# Side-chain swaps in a nanobody designed against a Streptomyces SDR oxidoreductase

The target was an SDR family NAD(P)-dependent oxidoreductase from Streptomyces.

Target sequence: MTPQAGRSAPGAQESATLRGKVAIVTGGASGLGRATALALAEAGAEVVVADLDAEGGREVADIVGGHFRACDVSDLDANRALVDYAVERCGGVDIAFLNAGVATGCGVGDDFDLARYRRAMGANLDGVVFGTHAVLPALRARGGGSIVATASLAGLASVPLDPLYGANKHAVVGLARSLGPALAPDGIRFNAVCPGFAESRIIDPLRGMLSEQGTPVIPAEVVADTVLRIVTGDGAGECWLIQAGRAPEPFRFRNVPAPGRPAYS

Starting nanobody (VHH), numbered sequentially along the chain: QVQLQESGGGLVQPGGSLRLSCAASGTTFSYFGMGWYRQAPGKERELVASIDLFAEIYYAESVEGRFTISRDNVKNTLYLQMNSLKPEDTAMYYCRDYFNESWGQGTQVTVSS

The predicted pose of the binder on its target:
């Protein structure tokens, strides 16, 4: 090593941590997606913002000096077109933040509504499955990469008042835990973020209640910084719990015991 | 559309009890939880108790230990059991559905000696 190694400024390398990387952000027009698109671009990534909100999505893309593509994440062909667009405009994909989601709006009892059920599963679960499926060839072409999905605290805890939202977010946690090991041989890391009440349109109806309780809302930037830590780190299959007033951390899952052995008689 | 109807208010002596009910009608039930609010004459509406989507319960300090919020998931009905009532509890009590951002019409509770 040369005696001049200490002259490199850590801050210059830190500010260019994602230089040369291409990131897709779904749900990027607002909330957590917007904050994450900003954080990724600030770290040097070229960002493709995807959303159904074309006006908001173009605004974010302009701010980050990136690109915008309208995308209904519940549509497999739309996910393929999004990835093709990123490859065409940016030369490849290194990072996918699969963040688009919607409120459920129905239960499993007398309030069940098939159309609302399918819309929520389509965005919150199929959007992650289809986004992953679509992006894998591009990540493999780059020799690896990072996928981060937005789950929720509802993916880790019981959700008695919204069990279908609990179900689809638990499924995203399940995907991260399974795909982390499954994709690791390809150099592809798959992780999830599990925020509590974070700045987003989904929690807007709760803001009054949370304020009256003195319960802080998680700033969108905390979630974005956590995503940045994940994509610059080396973890796989991790589900990062994010709570107001606590440092983000991987959630610790209990090991499933091996099957019992019957006594031989 | 969700419509909320409170019931169970009335006139009661200090130290008495009342049980408020909030029934949801229509097709949609709250998925982010529900709350009870109250508004005394000349005051702003304030949160009394709430239950969120995780079934976590909050009580305002002024009512903790005296009021109990509960929900019947089968009947889609929110309750507020109000014990050891004080004149300061006199107010119009409202039910709130957070997901639909809906309010009920209110039920009057009057605690007078």
């Amino acid at each position: 090593m040369t005696p001049q190694a200490g002259r490199s400024a850590p801050g210059a390398q830190e500010s260019a941590t994602l230089r040369g990387k291409v990131a897709i952000v779904t749900g990027g027009a607002s909330g957590l997606g917007r904050a994450t698109a900003l954080a990724l671009a600030e770290a040097g990534a070229e960002v493709v913002v995807a959303d159904l909100d074309a006006e908001g999505g173009r605004e974010v893309a302009d701010i980050v000096g990136g690109h915008f593509r309208a995308c209904d994440v519940s549509d497999l062909d739309a996910n393929r077109a999004l990835v093709d667009y990123a490859v065409e405009r940016c030369g490849g994909v290194d990072i996918a933040f699969l963040n688009a989601g919607v409120a459920t709006g129905c239960g499993v009892g007398d309030d069940f509504d098939l159309a609302r059920y399918r819309r929520a599963m389509g965005a919150n679960l199929d959007g992650v499955v289809f986004g992953t499926h679509a992006v894998l060839p591009a990540l493999r072409a780059r020799g690896g990469g990072s996928i981060v999905a937005t789950a929720s605290l509802a993916g880790l805890a019981s959700v008695p008042l919204d069990p279908l939202y609990g179900a689809n977010k638990h499924a995203v946690v399940g995907l991260a835990r399974s795909l982390g090991p499954a994709l690791a041989p390809d150099g592809i890391r798959f992780n999830a973020v599990c925020p509590g009440f974070a700045e987003s349109r989904i929690i807007d109806p709760l803001r009054g209640m949370l304020s009256e309780q003195g319960t802080p809302v998680i700033p969108a930037e905390v979630v974005a910084d956590t995503v940045l830590r994940i994509v610059t780190g080396d973890g796989a299959g991790e589900c990062w719990l994010i709570q107001a007033g606590r440092a983000p951390e991987p959630f610790r899952f209990r090991n499933v015991p091996a099957p019992g052995r019957p006594a031989y008689s | 559309q969700v419509q909320l109807q409170e019931s169970g208010g009335g006139l009661v002596q200090p130290g008495g009890s009342l049980r408020l009910s909030c029934a949801a009608s229509g097709t949609t039930f709250s998925y982010f939880g529900m709350g009870w609010y109250r508004q005394a004459p000349g005051k702003e509406r304030e949160l009394v108790a709430s239950i969120d989507l995780f079934a976590e319960i909050y009580y305002a300090e002024s009512v903790e230990g005296r009021f109990t919020i509960s929900r019947d998931n089968v009947k889609n009905t929110l309750y507020l059991q109000m014990n050891s009532l004080k004149p300061e509890d006199t107010a119009m009590y409202y039910c709130r559905d957070y997901f639909n951002e809906s309010w009920g019409q209110g039920t009057q509770v009057t605690v007078s000696s």

All structures and binding effects described here were predicted by computation, and none was measured.

Design 1. The CDR1 swap F32H sharply decreased predicted affinity relative to the starting nanobody, the first baseline. F32 had rested against the target's helical residues I202, P205 and L206, whereas the histidine variant could not be placed reliably. A smaller, more polar ring probably suited this hydrophobic patch poorly.

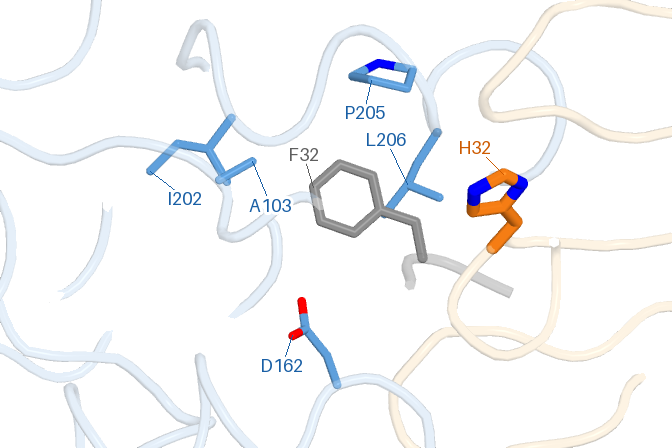
F32H near target I202, P205 and L206, with the old side chain in gray, the new one in orange and target residues in blue. Each close-up shows one of several predicted models, with close polar atoms joined by dashes; the discussion ignores those that don't recur across predictions.

Design 2. With Y58F in CDR2, predicted affinity was essentially unchanged. Both rings lay against target Q213, suggesting that the tyrosine hydroxyl added little. The baseline kept Y58.

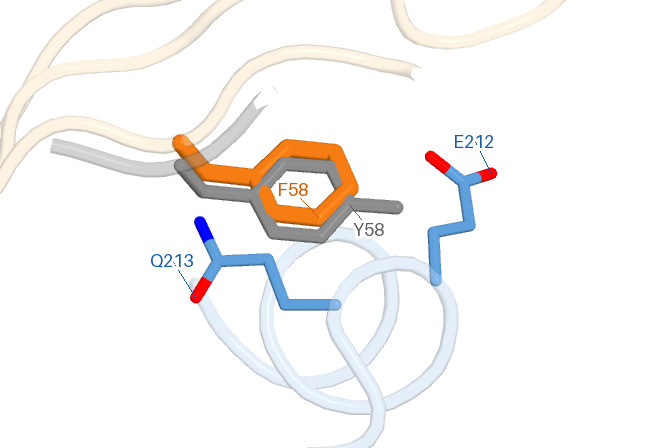
Y58F beside target E212 and Q213.

Design 3. T28D in CDR1 and A55Y in CDR2 together scored far below the baseline. T28 had hydrogen-bonded to target R116, and A55 had touched the target loop at P160. The variant had no dependable binding mode. Aspartate might have been repelled by nearby target D110 and D111, or tyrosine might have been too bulky, but the two effects could not be separated.

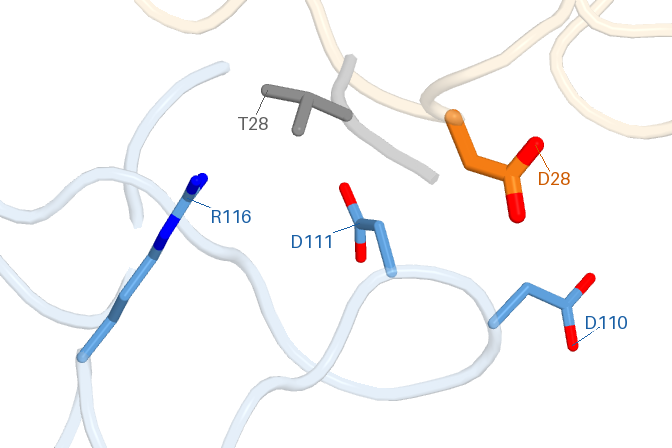
T28D with target D110, D111 and R116.

Design 4. Pairing S50Y in CDR2 with Y98V in CDR3 produced a large decrease in predicted affinity. S50 had contacted target M209 and hydrogen-bonded to Q213, while Y98 had covered target L206 and M209. No convincing complex emerged. Crowding at position 50 and lost hydrophobic coverage at position 98 were both plausible causes.

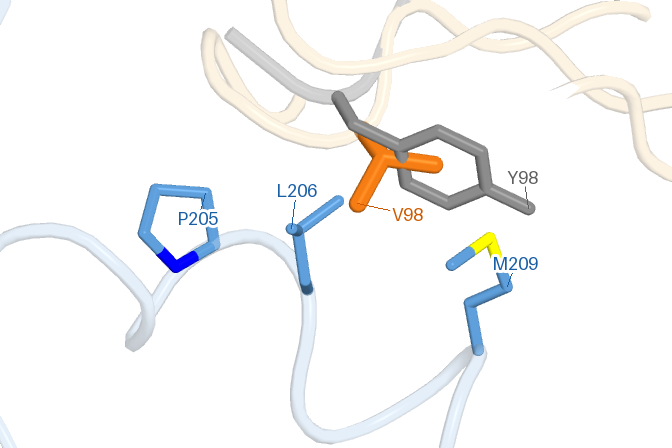
Y98V, overlaid on the earlier design's pose, with target P205, L206 and M209.

Design 5. D52F, in CDR2, scored well below the baseline. D52 had only grazed target L161, F197 and M209. Those hydrophobic neighbors might seem to invite phenylalanine, yet the variant's placement was uncertain. The site may have lacked room for a ring, or the CDR2 loop may have needed a small polar residue to hold its shape.

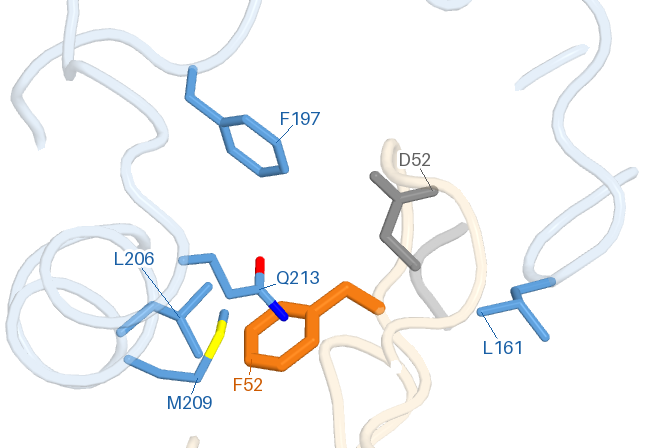
D52F among target L161, F197, L206, M209 and Q213.

Design 6. Y31R in CDR1 with E101D in CDR3 scored about level with the baseline. Y31 had lain against target G105, C106, D111 and D162, hydrogen-bonding to D111 and the G107 backbone. R31 contacted G107, L161 and D162, formed a salt bridge with D111 and hydrogen-bonded to the L161 backbone, in keeping with the acidic character of these loops. The shorter D101, however, lost the contact that E101 had made with target P205. Gains and losses, including several elsewhere, may have cancelled, and neither swap was kept.

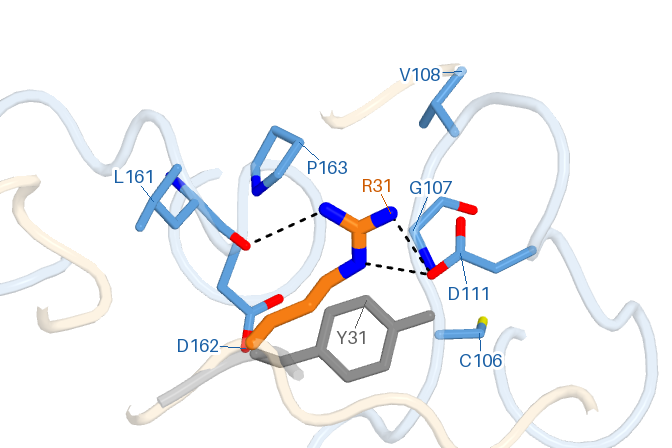
Y31R with target C106, G107, D111, L161 and D162.

Design 7. Predicted affinity decreased when F32K in CDR1 was combined with Y98M in CDR3. M98 preserved the tyrosine's contacts with target L206 and M209. K32, by contrast, gave up target I202, P205 and L206 and merely brushed Y165, while binder F99 lost target G105. A charge at the hydrophobic patch was the likelier cause, consistent with F32H, although lysine was not tested alone.

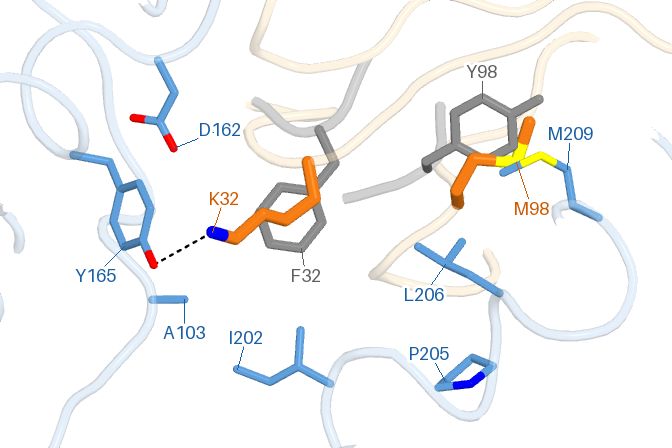
F32K and Y98M with target Y165, I202, P205, L206 and M209.

Design 8. The CDR2 swap F54I decreased predicted affinity steeply. F54 had nestled among target L153, A154, V159 and F197, and no reliable pose was found with isoleucine. Hydrophobicity alone thus appeared insufficient: a shorter, branched side chain probably could not fill the space of the flat ring.

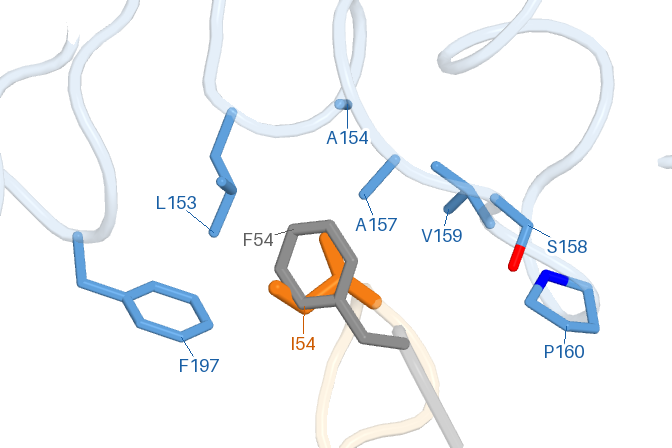
F54I among target L153, A154, V159 and F197.

Design 9. M34L, in CDR1, increased predicted affinity and became the baseline. Neither methionine nor leucine made a lasting contact with the target. Elsewhere, binder F32 gained target Y165, D52 settled against target F197, and framework Y37 hydrogen-bonded to target E212, while F99 lost target G105. Position 34 usually points into the nanobody core, so leucine may have acted indirectly by adjusting the loops.

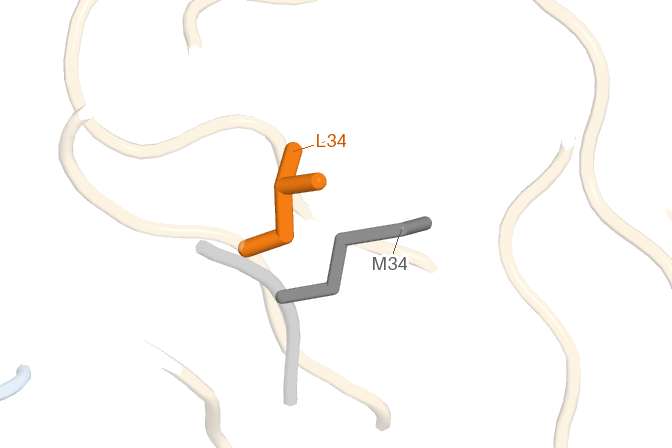
M34L, with no target residue close enough to be drawn.

Design 10. L53N in CDR2 scored far below the new baseline. L53 had packed against target V159, Y165 and F197, with a hydrogen bond between its backbone and that of target L161. Asparagine could in principle keep that bond, but the variant yielded no trustworthy complex. Placing a polar amide among these largely nonpolar side chains was probably costly.

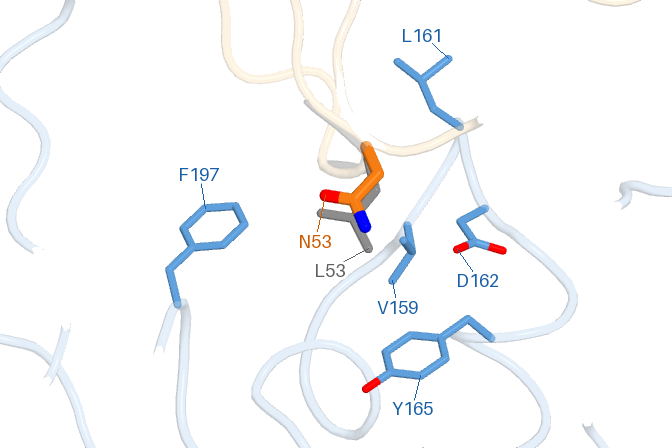
L53N with target V159, L161, Y165 and F197.

Design 11. Combining Y31R in CDR1 with F99W in CDR3 decreased predicted affinity. R31 kept the tyrosine's contacts with target C106, L161 and D162, added G107 and a hydrogen bond to the L161 backbone, and replaced the hydrogen bond to D111 with a salt bridge. W99 retained target A103 and I202 and added P205. However, framework R71 lost its own salt bridge to target D111. The two arginines may have competed for one carboxylate, though a cost from the larger tryptophan could not be excluded.

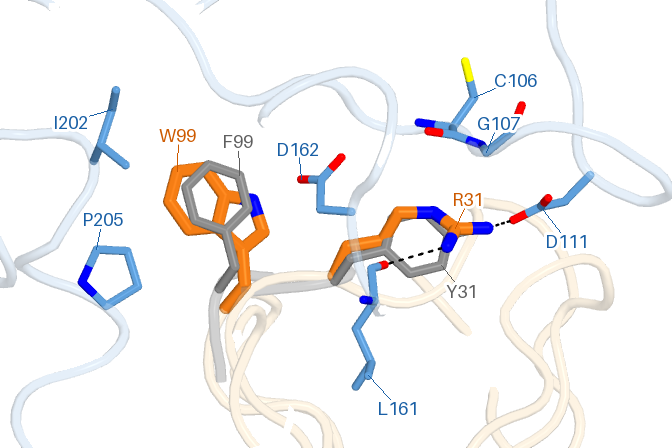
Y31R and F99W with target C106, D111, L161, D162, I202 and P205.

Design 12. A large decrease in predicted affinity followed Y58P in CDR2. Y58 had leaned on target Q213, and the proline variant could not be positioned with confidence. Since phenylalanine had been tolerated, the likely causes were loss of the aromatic ring or distortion of the nanobody's strand by proline.

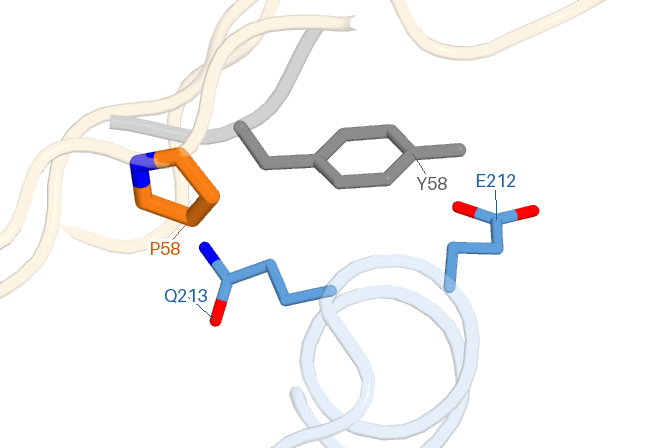
Y58P beside target E212 and Q213.

Design 13. S50E, in CDR2, scored much below the baseline. The serine had fitted against target M209 while hydrogen-bonding to Q213, and the glutamate variant had no well-defined binding mode. Together with the design containing S50Y, this suggested a tight site, where burying a charge beside methionine could have added a further penalty.

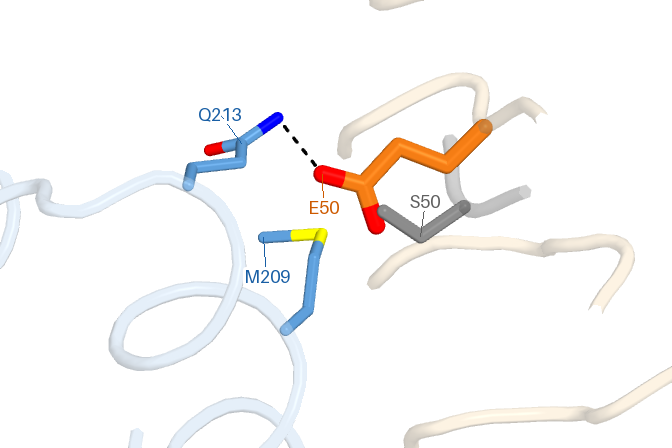
S50E beside target M209 and Q213.

Design 14. F32W in CDR1 together with D52N in CDR2 scored above the baseline and replaced it, carrying M34L forward. W32 kept the phenylalanine's contacts with target A103, Y165, I202 and L206, reached I203 and hydrogen-bonded to D162. An indole offers both a broader nonpolar face and an NH donor, which appeared to suit a hydrophobic patch bordered by aspartate. N52 lay against target F197 as D52 had, but without the charge. The new contacts pointed to W32, although neither swap was tested alone.

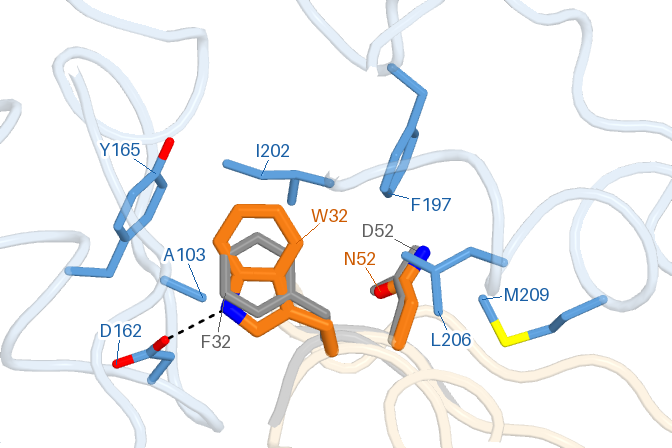
F32W and D52N with target A103, D162, Y165, F197, I202 and L206.

Design 15. N52V in CDR2 greatly decreased predicted affinity. N52 had touched target F197, whereas the valine variant found no credible pose. Because valine is small, bulk alone could not explain both this result and D52F. Aspartate and asparagine share a shape and can hydrogen-bond to nearby backbone, so they may have supported the loop presenting L53 and F54.

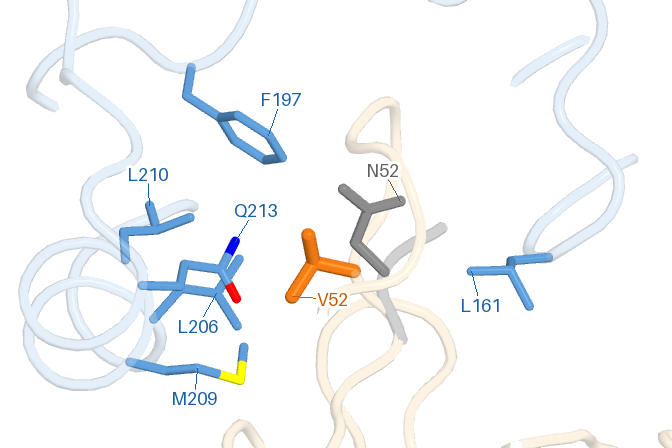
N52V among target L161, F197, L206, M209 and Q213.

Design 16. The CDR2 swaps E56S and Y58F left predicted affinity about the same. E56 had only skimmed target Q213, S56 made no persistent contact, and F58 rested on Q213 as the tyrosine had. Binder N73 gained a hydrogen bond to the target P160 backbone without evident benefit. Position 56 appeared peripheral, and the baseline was retained.

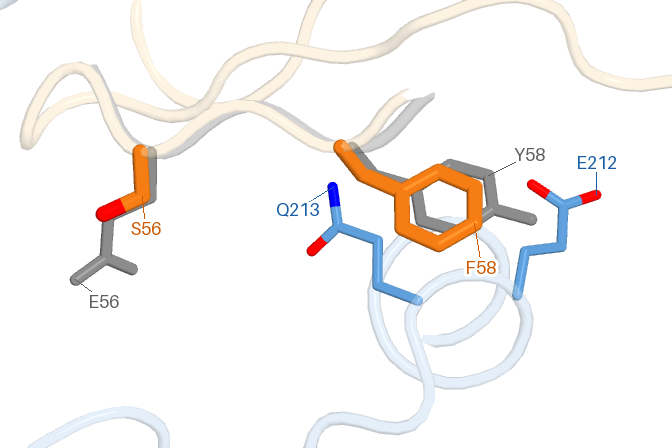
Y58F and E56S with target E212 and Q213.

Design 17. Y58F alone scored on a par with the baseline and was not adopted. The ring again met target Q213. Binder F99 gained target P205 as E101 lost it, and framework L47 lost target E212. As before, the hydroxyl seemed dispensable.

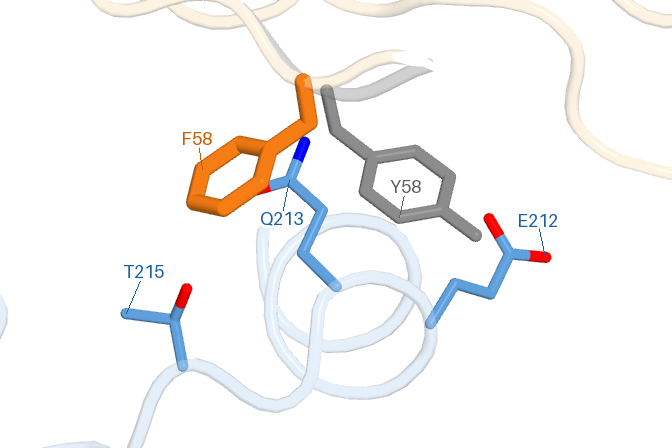
Y58F near target E212, Q213 and T215.

The best design overall was design 14, carrying F32W, M34L and D52N. It scored far above the starting nanobody, and its interface was predicted with moderate confidence.

Final sequence: QVQLQESGGGLVQPGGSLRLSCAASGTTFSYWGLGWYRQAPGKERELVASINLFAEIYYAESVEGRFTISRDNVKNTLYLQMNSLKPEDTAMYYCRDYFNESWGQGTQVTVSS

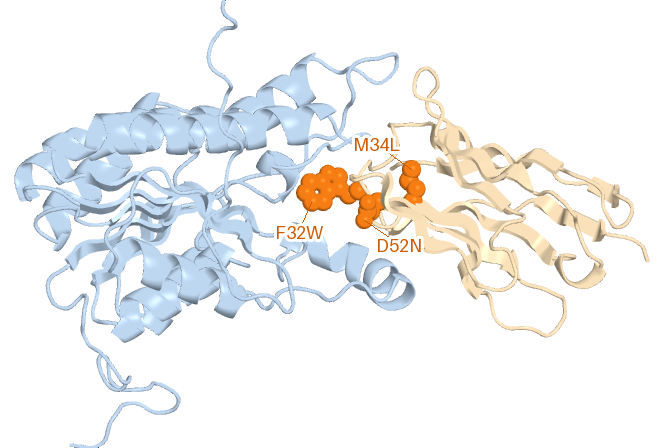
The final complex, with the target in pale blue, the binder in pale orange and side chains that differ from the start as orange spheres.

Against this target, the predictions favored a hydrophobic center with a few well-placed polar contacts. Binder position 32 called for a large aromatic against target Y165, I202 and L206, with tryptophan also bonding to D162. In CDR2, leucine at 53 and phenylalanine at 54 covered target V159 and F197, supported by a small serine at 50, asparagine or aspartate at 52, and either tyrosine or phenylalanine at 58. Leucine was preferred at 34, away from the target. Around this center, binder Y31 and R71 engaged target D111, Y37 and Y98 bonded to target E212, and F99 covered target A103 and I202. The predictions argued against histidine or lysine at 32, large or charged residues at 50, hydrophobic residues at 52, a polar side chain at 53, loss of the ring at 54 and proline at 58. Arginine at 31, tested only alongside other swaps, brought no net gain despite its salt bridge.